An arginine juts from a short helix of the target, a DUF6922 domain-containing protein from Sphingobacteriaceae, with a histidine and a tyrosine close by. The binder facing it is a nanobody (VHH). Nothing here has been measured: every structure and every effect on binding is a computed prediction.

Target sequence: MIHKVSRPDLPKVLFWDFDFDRLDWHRSYRTIIERVLDKGSPSEWEEMIRFYGRENVIEALKKNITYLSDMTMEAVCKYFQLSKEMLKCYTKKQSGQGHWH

Starting binder: QVQLQESGGGLVQPGGSLRLSCAASGRIPSDNSSSWFRQAPGKEREFVAVAYSGTRIKFYADSVQGRFTVSRDDAKNTVYLQMNSLKPEDTAVYYCAIRDLNGLYYGPDYWGQGTQVTVSA

A model of the two together, with the target as the first chain:
């Protein structure tokens, strides 16, 4: 059906818990971006941003990515020059705040 | 069931513009992507552009980046492809597709029947 769709140059090991060869890299953009931000190397961040586009990644952070660890959230804010209040994951954490272990 | 109908194809000179439309009806998934694909004779069907419900996020194939713009009118359940600076290599049948975003993997989409775009002198 769909035969010619480019994909990011990201390693299979980063996605060990998925059926890597069947991932729809456009449909899964939320999951892929979240995974790379959480577990990816600096070069893997760069490749993800090249593939999706910086503005699309920022939009996903603002509207679609609902969870990042505190450490990843800080790194994201530094890298993209955003405040925490701009991130969906931050505002969701504040509004649904519970106790974490 | 989703029904899709493309329109707006035609013959155009190199450098010209066309605007394709894809009208959707039926049970359209609330969280969906709307995509354009194209297939030239003897070639594989290839991705062109995608837009998403509920966000401004859009992706484009490298070959059309900067020349084509995908957009959605959710009130009309219609997706558009504005094609500018057309080249002979853009000649193809253009298909729209809608996909439910509740999965991570390739699977069946709803497809239109296609509209022909021909770019020639």
């Amino acid at each position: 059906m769909i035969h010619k769709v480019s994909r990011p140059d990201l390693p299979k090991v980063l996605f060990w818990d998925f059926d890597f060869d069947r991932l729809d890299w456009h449909r899964s953009y939320r999951t892929i971006i979240e995974r790379v931000l959480d577990k990816g190397s600096p070069s893997e961040w760069e490749e993800m941003i090249r593939f999706y586009g910086r503005e699309n990644v920022i939009e996903a952070l603002k509207k679609n990515i609902t969870y990042l660890s505190d450490m990843t959230m800080e790194a994201v804010c530094k890298y993209f020059q955003l405040s925490k209040e701009m991130l969906k994951c931050y505002t969701k954490k504040q509004s649904g705040q519970g106790h974490w272990h | 069931q989703v029904q899709l109908q493309e329109s707006g194809g035609g013959l155009v000179q190199p450098g010209g513009s066309l605007r394709l439309s894809c009208a959707a009806s039926g049970r359209i998934p609330s969280d969906n992507s709307s995509s354009w694909f194209r297939q030239a004779p003897g070639k594989e069907r290839e991705f062109v552009a995608v837009a998403y419900s509920g966000t401004r996020i859009k992706f484009y194939a490298d070959s059309v980046q900067g020349r084509f713009t995908v957009s959605r009118d959710d009130a009309k359940n219609t997706v558009y492809l504005q094609m500018n600076s057309l080249k002979p290599e853009d000649t193809a049948v253009y298909y729209c597709a809608i996909r439910d975003l509740n999965g991570l993997y390739y699977g069946p989409d709803y497809w239109g029947q296609g509209t022909q775009v021909t770019v020639s002198a």

Residues are numbered sequentially along each chain, not by an antibody scheme. That arginine is target R27, and its neighbors are H26 and Y29. Each step makes replacements in the best binder so far, called the parent.

## Step 1: Leucine 101

Problem: What does L101I, in CDR3, do to binding?

Solution: Nothing notable; predicted binding holds steady. The leucine rests against target R27 and hydrogen-bonds through its backbone to R30, whereas isoleucine only grazes target Y29, R30 and N64. Binder F47 also loses its backbone bond to target K4. Binder F37, V50 and Y52 gain contacts with target R27, which may compensate. The parent stays.

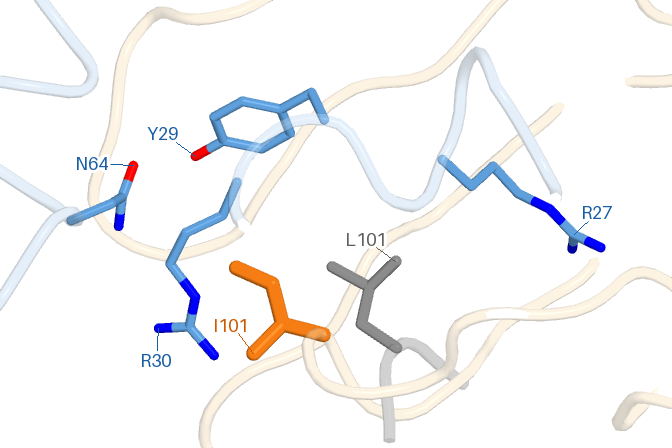
L101I beside target R27, Y29, R30 and N64, with the old side chain gray, the new one orange and the target blue. The close-ups each come from a single predicted structure, whose polar contacts are dashed; some don't hold up in repeat predictions, and the text doesn't count them.

## Step 2: Tyrosine 52

Problem: Is Y52F, in CDR2, likely to make the binder stickier toward the target?

Solution: Yes, it is predicted to be stickier. The tyrosine lies against target Y29 and hydrogen-bonds to the backbone of H26. Phenylalanine gives up that bond but touches both Y29 and R27. Binder V50 also reaches target R27, while binder L101 slips off it and F47 loses its bond to target K4. A plain ring may settle more easily against the arginine than one whose hydroxyl needs a partner. Y52F is carried forward.

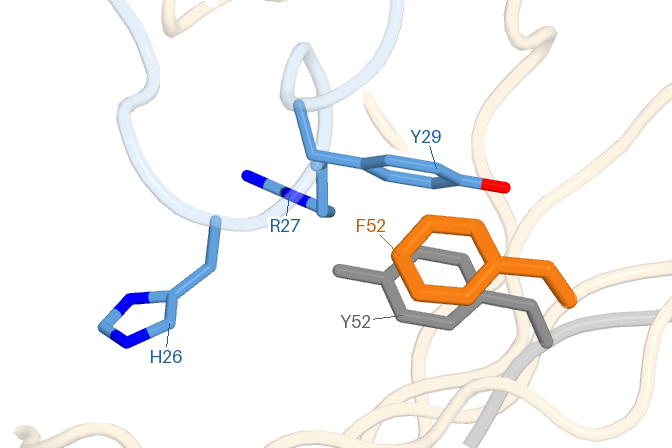
Y52F with target H26, R27 and Y29.

## Step 3: Phenylalanine 59

Problem: What's the likely effect of F59V, in CDR2?

Solution: Likely a large loss in binding. The phenylalanine nestles among target H26, Y29, Y52 and N56. With valine, the model cannot place the binder reliably. A short side chain probably leaves this largely aromatic cluster unfilled. The parent stays.

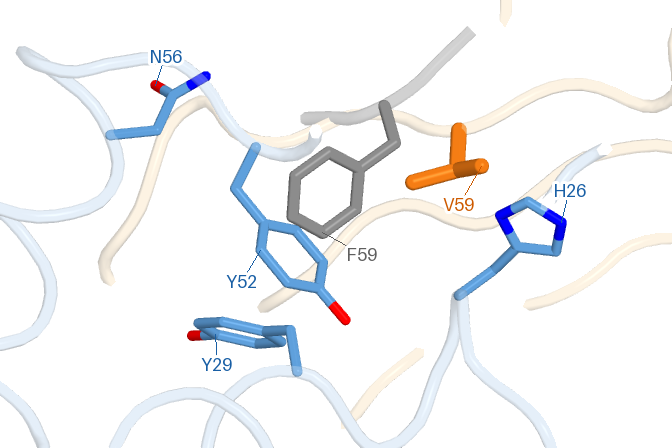
F59V among target H26, Y29, Y52 and N56.

## Step 4: Tyrosine 106

Problem: Does Y106F, in CDR3, confer improved recognition of the target?

Solution: No; predicted recognition is about the same. In this parent the tyrosine merely brushes target R27, and the phenylalanine only skims target R22. The hydroxyl seems to contribute little, and the replacement is not kept.

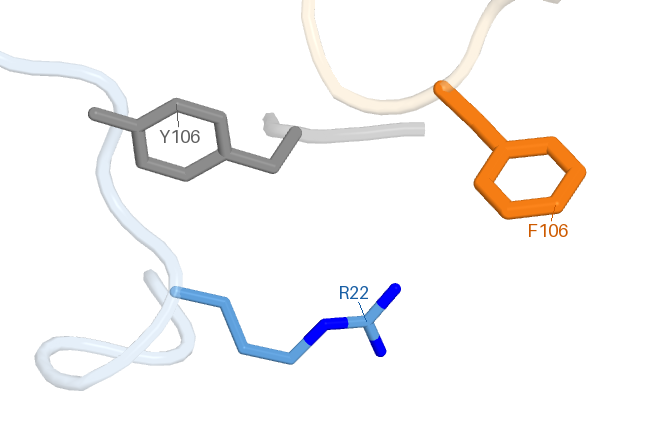
Y106F near target R22, with the old binder laid onto the new pose.

## Step 5: Phenylalanine 52

Problem: What does F52P do to binding?

Solution: It greatly weakens predicted binding. The aromatic ring lies against target R27 and Y29, and the proline variant has no dependable pose. Proline removes that flat surface and restricts the backbone, so it may also distort CDR2. The parent stays.

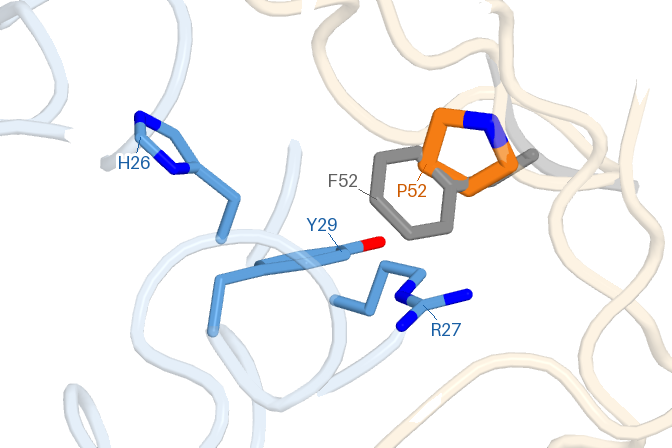
F52P with target H26, R27 and Y29, the variant laid onto the earlier design's pose.

## Step 6: Isoleucine 57

Problem: Is I57L, in CDR2, likely to make the binder stickier?

Solution: No, likely far less sticky. The isoleucine fits among target Y29, N56, E59 and A60; with leucine, the binder's placement becomes uncertain. The two are equally large and similarly greasy, which points to shape: isoleucine branches at the first side-chain carbon, leucine one carbon farther out. The parent stays.

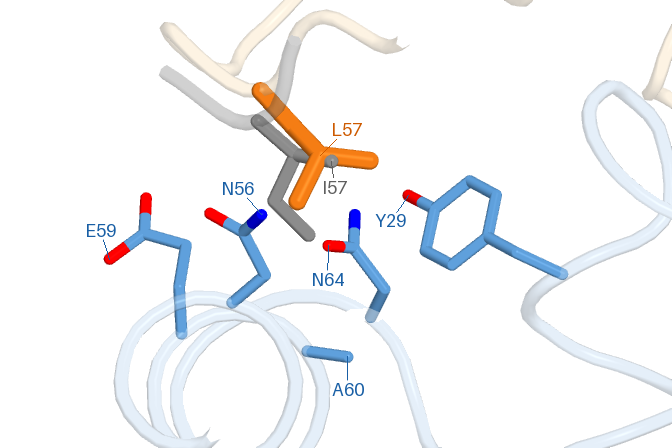
I57L with target Y29, N56, E59, A60 and N64.

## Step 7: Serine 34

Problem: What's the likely effect of S34M, in CDR1?

Solution: Likely a gain in binding. Neither residue keeps a consistent hold on the target, so the contacts do not explain it. Methionine may fill space within the nanobody and steady its loops. S34M joins Y52F in the parent.

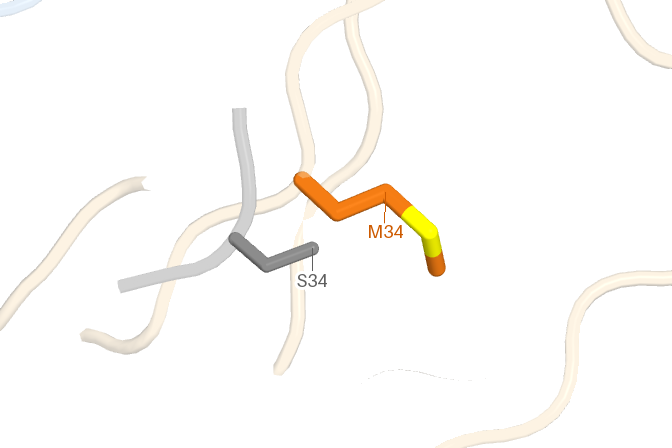
S34M, with no target residue close enough to draw.

## Step 8: Positions 31, 54, 106 and 109

Problem: Do D31W, G54E, Y106Q and D109W together confer improved recognition?

Solution: No, predicted recognition worsens sharply. In the parent, binder D31 and D109 form salt bridges with target R30 and R27 respectively, while binder G54 and Y106 touch the target only lightly. The variant finds no convincing pose. Losing acidic partners for the arginines is a plausible cause, but no replacement can be singled out. None is kept.

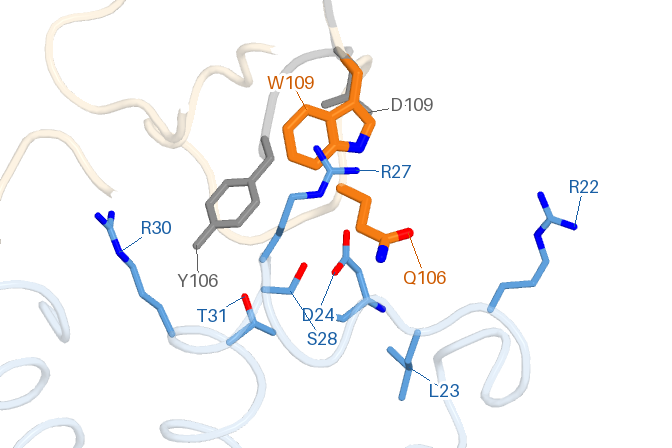
Y106Q and D109W with target R22, L23, D24, R27, S28, R30 and T31, the variant laid onto the earlier design's pose.

## Step 9: Positions 50, 52, 59 and 109

Problem: What do V50Y, F52Q, F59A and D109Q do to binding?

Solution: They weaken it severely in the prediction, leaving the pose unresolved. Binder V50, F52 and D109 all meet target R27 in the parent, and binder F59 lies against target H26, Y29 and Y52. Step 3 suggests that shrinking F59 could be enough, though the other changes may add to the loss. The parent stays.

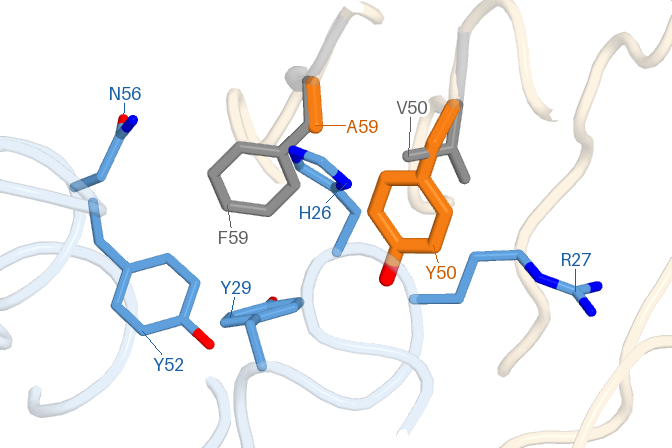
F59A and V50Y with target H26, R27, Y29, Y52 and N56, the variant laid onto the earlier design's pose.

## Step 10: Positions 52, 58, 59 and 101

Problem: Are F52I, K58Y, F59M and L101F likely to make the binder stickier?

Solution: No, likely much less sticky, and no trustworthy pose emerges. Binder K58 and L101 only brush target N56 and R30 in the parent, but F52 and F59 both press against target Y29. Their replacements remain hydrophobic, hinting that flat rings matter, although this combination cannot establish it. The parent stays.

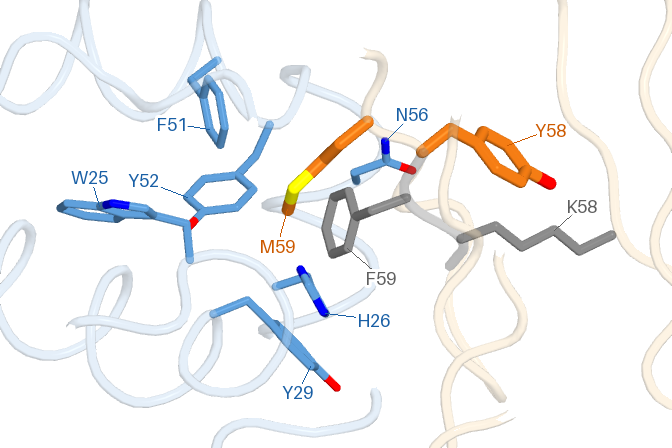
F59M and K58Y with target W25, H26, Y29, F51, Y52 and N56.

## Step 11: Valine 50

Problem: What's the likely effect of V50I, in CDR2?

Solution: Likely a loss in binding. Both side chains touch target R27, but the surroundings rearrange. Binder S33 and R99 gain contact with that arginine as binder F37 loses it. Binder K58 gains a backbone hydrogen bond to target N56, and binder T55 loses its bond to target E59. The extra carbon may nudge the arginine into a less favorable fit. Valine stays.

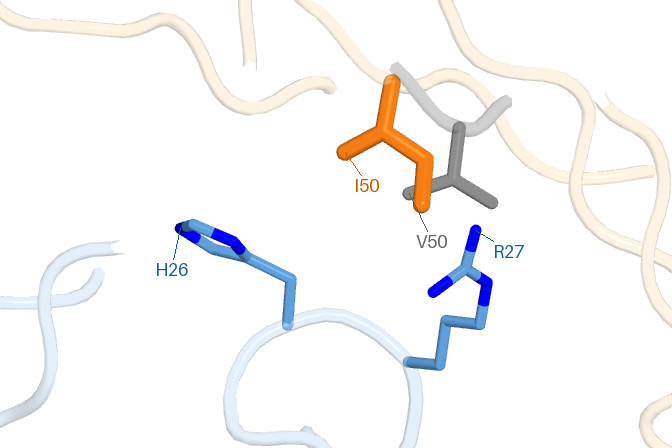
V50I beside target H26 and R27.

## Step 12: Positions 55, 57, 59 and 99

Problem: Do T55R, I57V, F59T and R99Y confer improved recognition?

Solution: No, computed recognition is far worse, with no settled pose. In the parent, binder T55 hydrogen-bonds to target E59, binder I57 and F59 lie against target Y29, and binder R99 pairs with target D24 despite the nearby positive charge of R27. Losing the ring at 59 is again a suspect, but the effects cannot be separated. The parent stays.

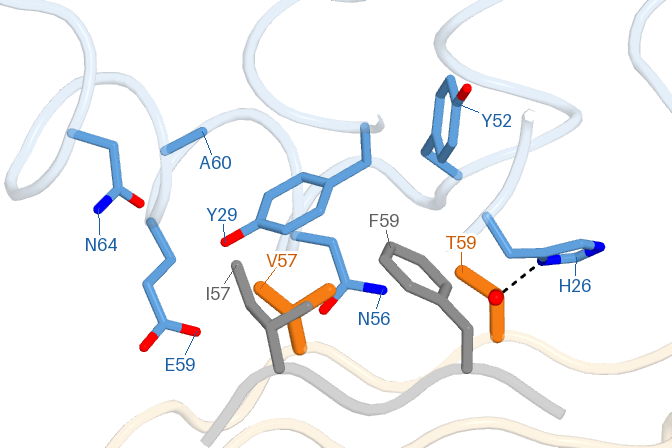
I57V and F59T with target H26, Y29, Y52, N56, E59, A60 and N64.

## Step 13: Positions 52, 54, 101 and 109

Problem: What do F52W, G54L, L101Q and D109N do to binding?

Solution: They weaken predicted binding greatly, and the binder cannot be placed with confidence. Binder G54 and L101 are marginal contacts in the parent. Binder F52 and D109 both engage target R27, so a bulkier ring and a lost negative charge are both possible causes. None is kept.

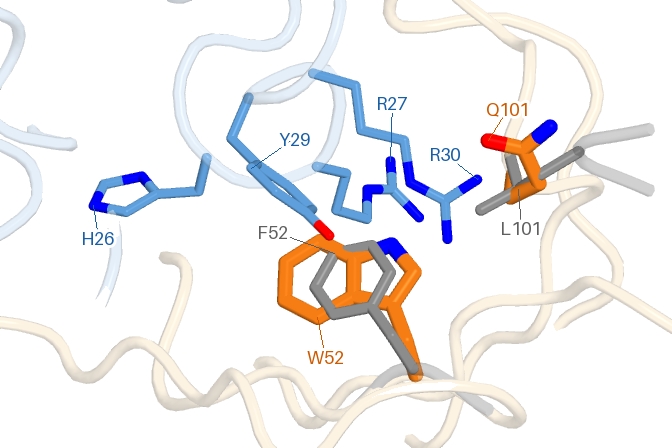
F52W and L101Q with target H26, R27, Y29 and R30.

## Step 14: Tryptophan at 52

Problem: Is F52W alone likely to make the binder stickier?

Solution: No, likely far less sticky, again without a reliable pose. Tryptophan's double ring may be too large for the space phenylalanine occupies against target R27 and Y29. This replacement alone could account for step 13. The parent stays.

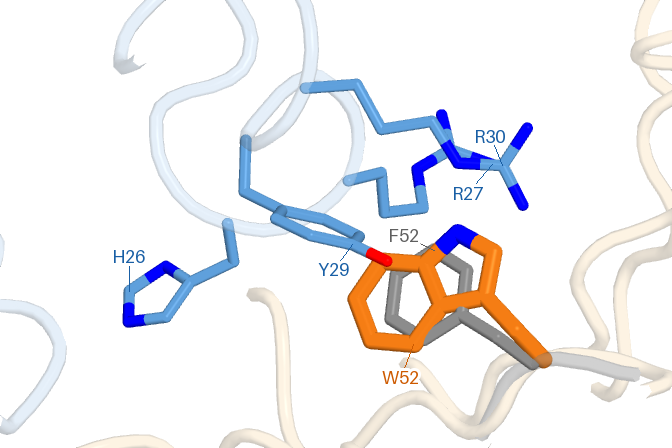
F52W with target H26, R27, Y29 and R30.

## Step 15: Tyrosine at 52

Problem: What's the likely effect of F52Y?

Solution: Likely a large loss in binding, with the pose in doubt. The hydroxyl may sit poorly beside target R27 and Y29, in keeping with step 2. Yet the starting binder does dock with tyrosine here and differs from this variant only at position 34, so the contacts do not explain the size of the loss. Phenylalanine stays.

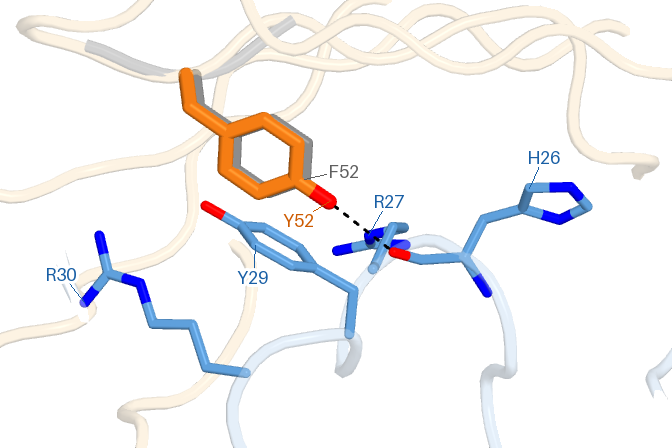
F52Y with target H26, R27, Y29 and R30.

## Step 16: Serine 33

Problem: Does S33G, in CDR1, confer improved recognition?

Solution: Yes, predicted recognition improves. Neither residue makes a lasting target contact, but the pose shifts. Binder F37 moves from target R27 to H3, and binder R45 and F47 gain backbone hydrogen bonds with target K4. Binder V50 leaves target R27, and binder T55 lets go of target E59. Glycine's flexibility may let the framework settle against the target's N-terminal stretch. S33G is carried forward.

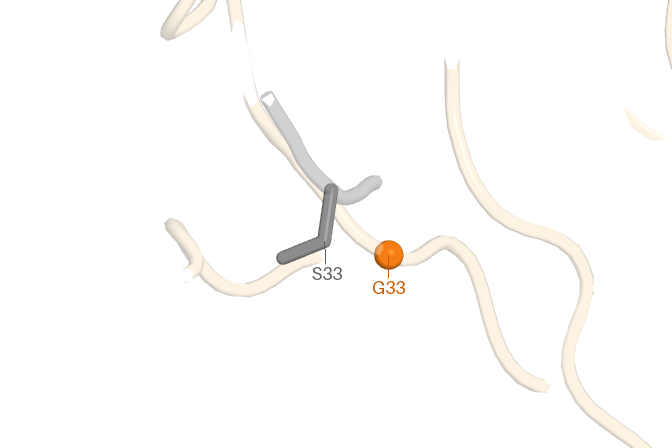
S33G, with no target residue near enough to show.

## Step 17: Positions 56, 57, 102 and 104

Problem: What do R56K, I57V, N102Y and L104F do to binding?

Solution: Together they strengthen predicted binding. Binder K56 still lies against target E59, with a backbone hydrogen bond in place of the arginine's salt bridge. Binder V57 keeps isoleucine's contacts and its early branch, and Y102, like the asparagine, only skims target R27. Binder F104 retains leucine's contacts with target F18, S28 and T31 and its backbone bond to D24, perhaps filling that space better. Binder T55 gains hydrogen bonds to target E59 and N64, while V50 loses touch with target H26. No single replacement earns the credit, and all are kept.

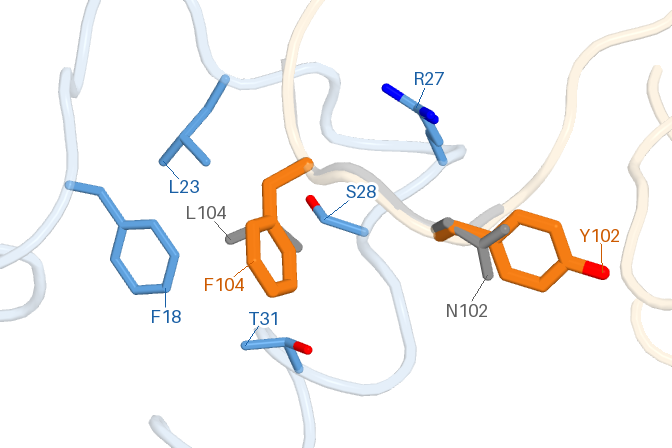
L104F and N102Y with target F18, L23, R27, S28 and T31.

## What the predictions favor

The best design carries S33G, S34M, Y52F, R56K, I57V, N102Y and L104F. It has a confidently modelled interface and is predicted to bind far better than the starting binder.

Final binder: QVQLQESGGGLVQPGGSLRLSCAASGRIPSDNGMSWFRQAPGKEREFVAVAFSGTKVKFYADSVQGRFTVSRDDAKNTVYLQMNSLKPEDTAVYYCAIRDLYGFYYGPDYWGQGTQVTVSA

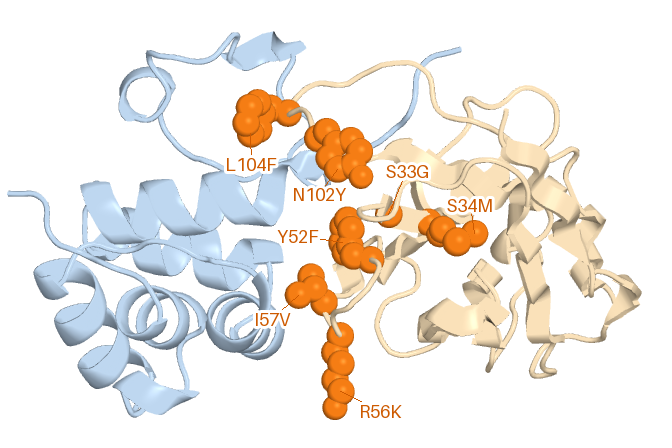
The final complex, with the target pale blue, the binder pale orange and side chains that differ from the start as orange spheres.

The predictions favor hydrophobic side chains of particular shapes around target Y29: phenylalanine at binder positions 52 and 59, and isoleucine or valine at 57. Binder T55, K56 and K58 add hydrogen bonds to target N56, E59 and N64.

Target R27 and R30 pair with acidic partners, binder D100 and D31 in this design. In CDR3, a large hydrophobic residue at 104 meets target F18, and Y105 lies along target D19, R22 and L23. Framework F37, F47 and W111 hold the target's N-terminal stretch. Methionine at 34 and glycine at 33 appear to help indirectly.

The predictions argue against proline, tryptophan or tyrosine at binder position 52, leucine at 57, a small residue at 59 and isoleucine at 50.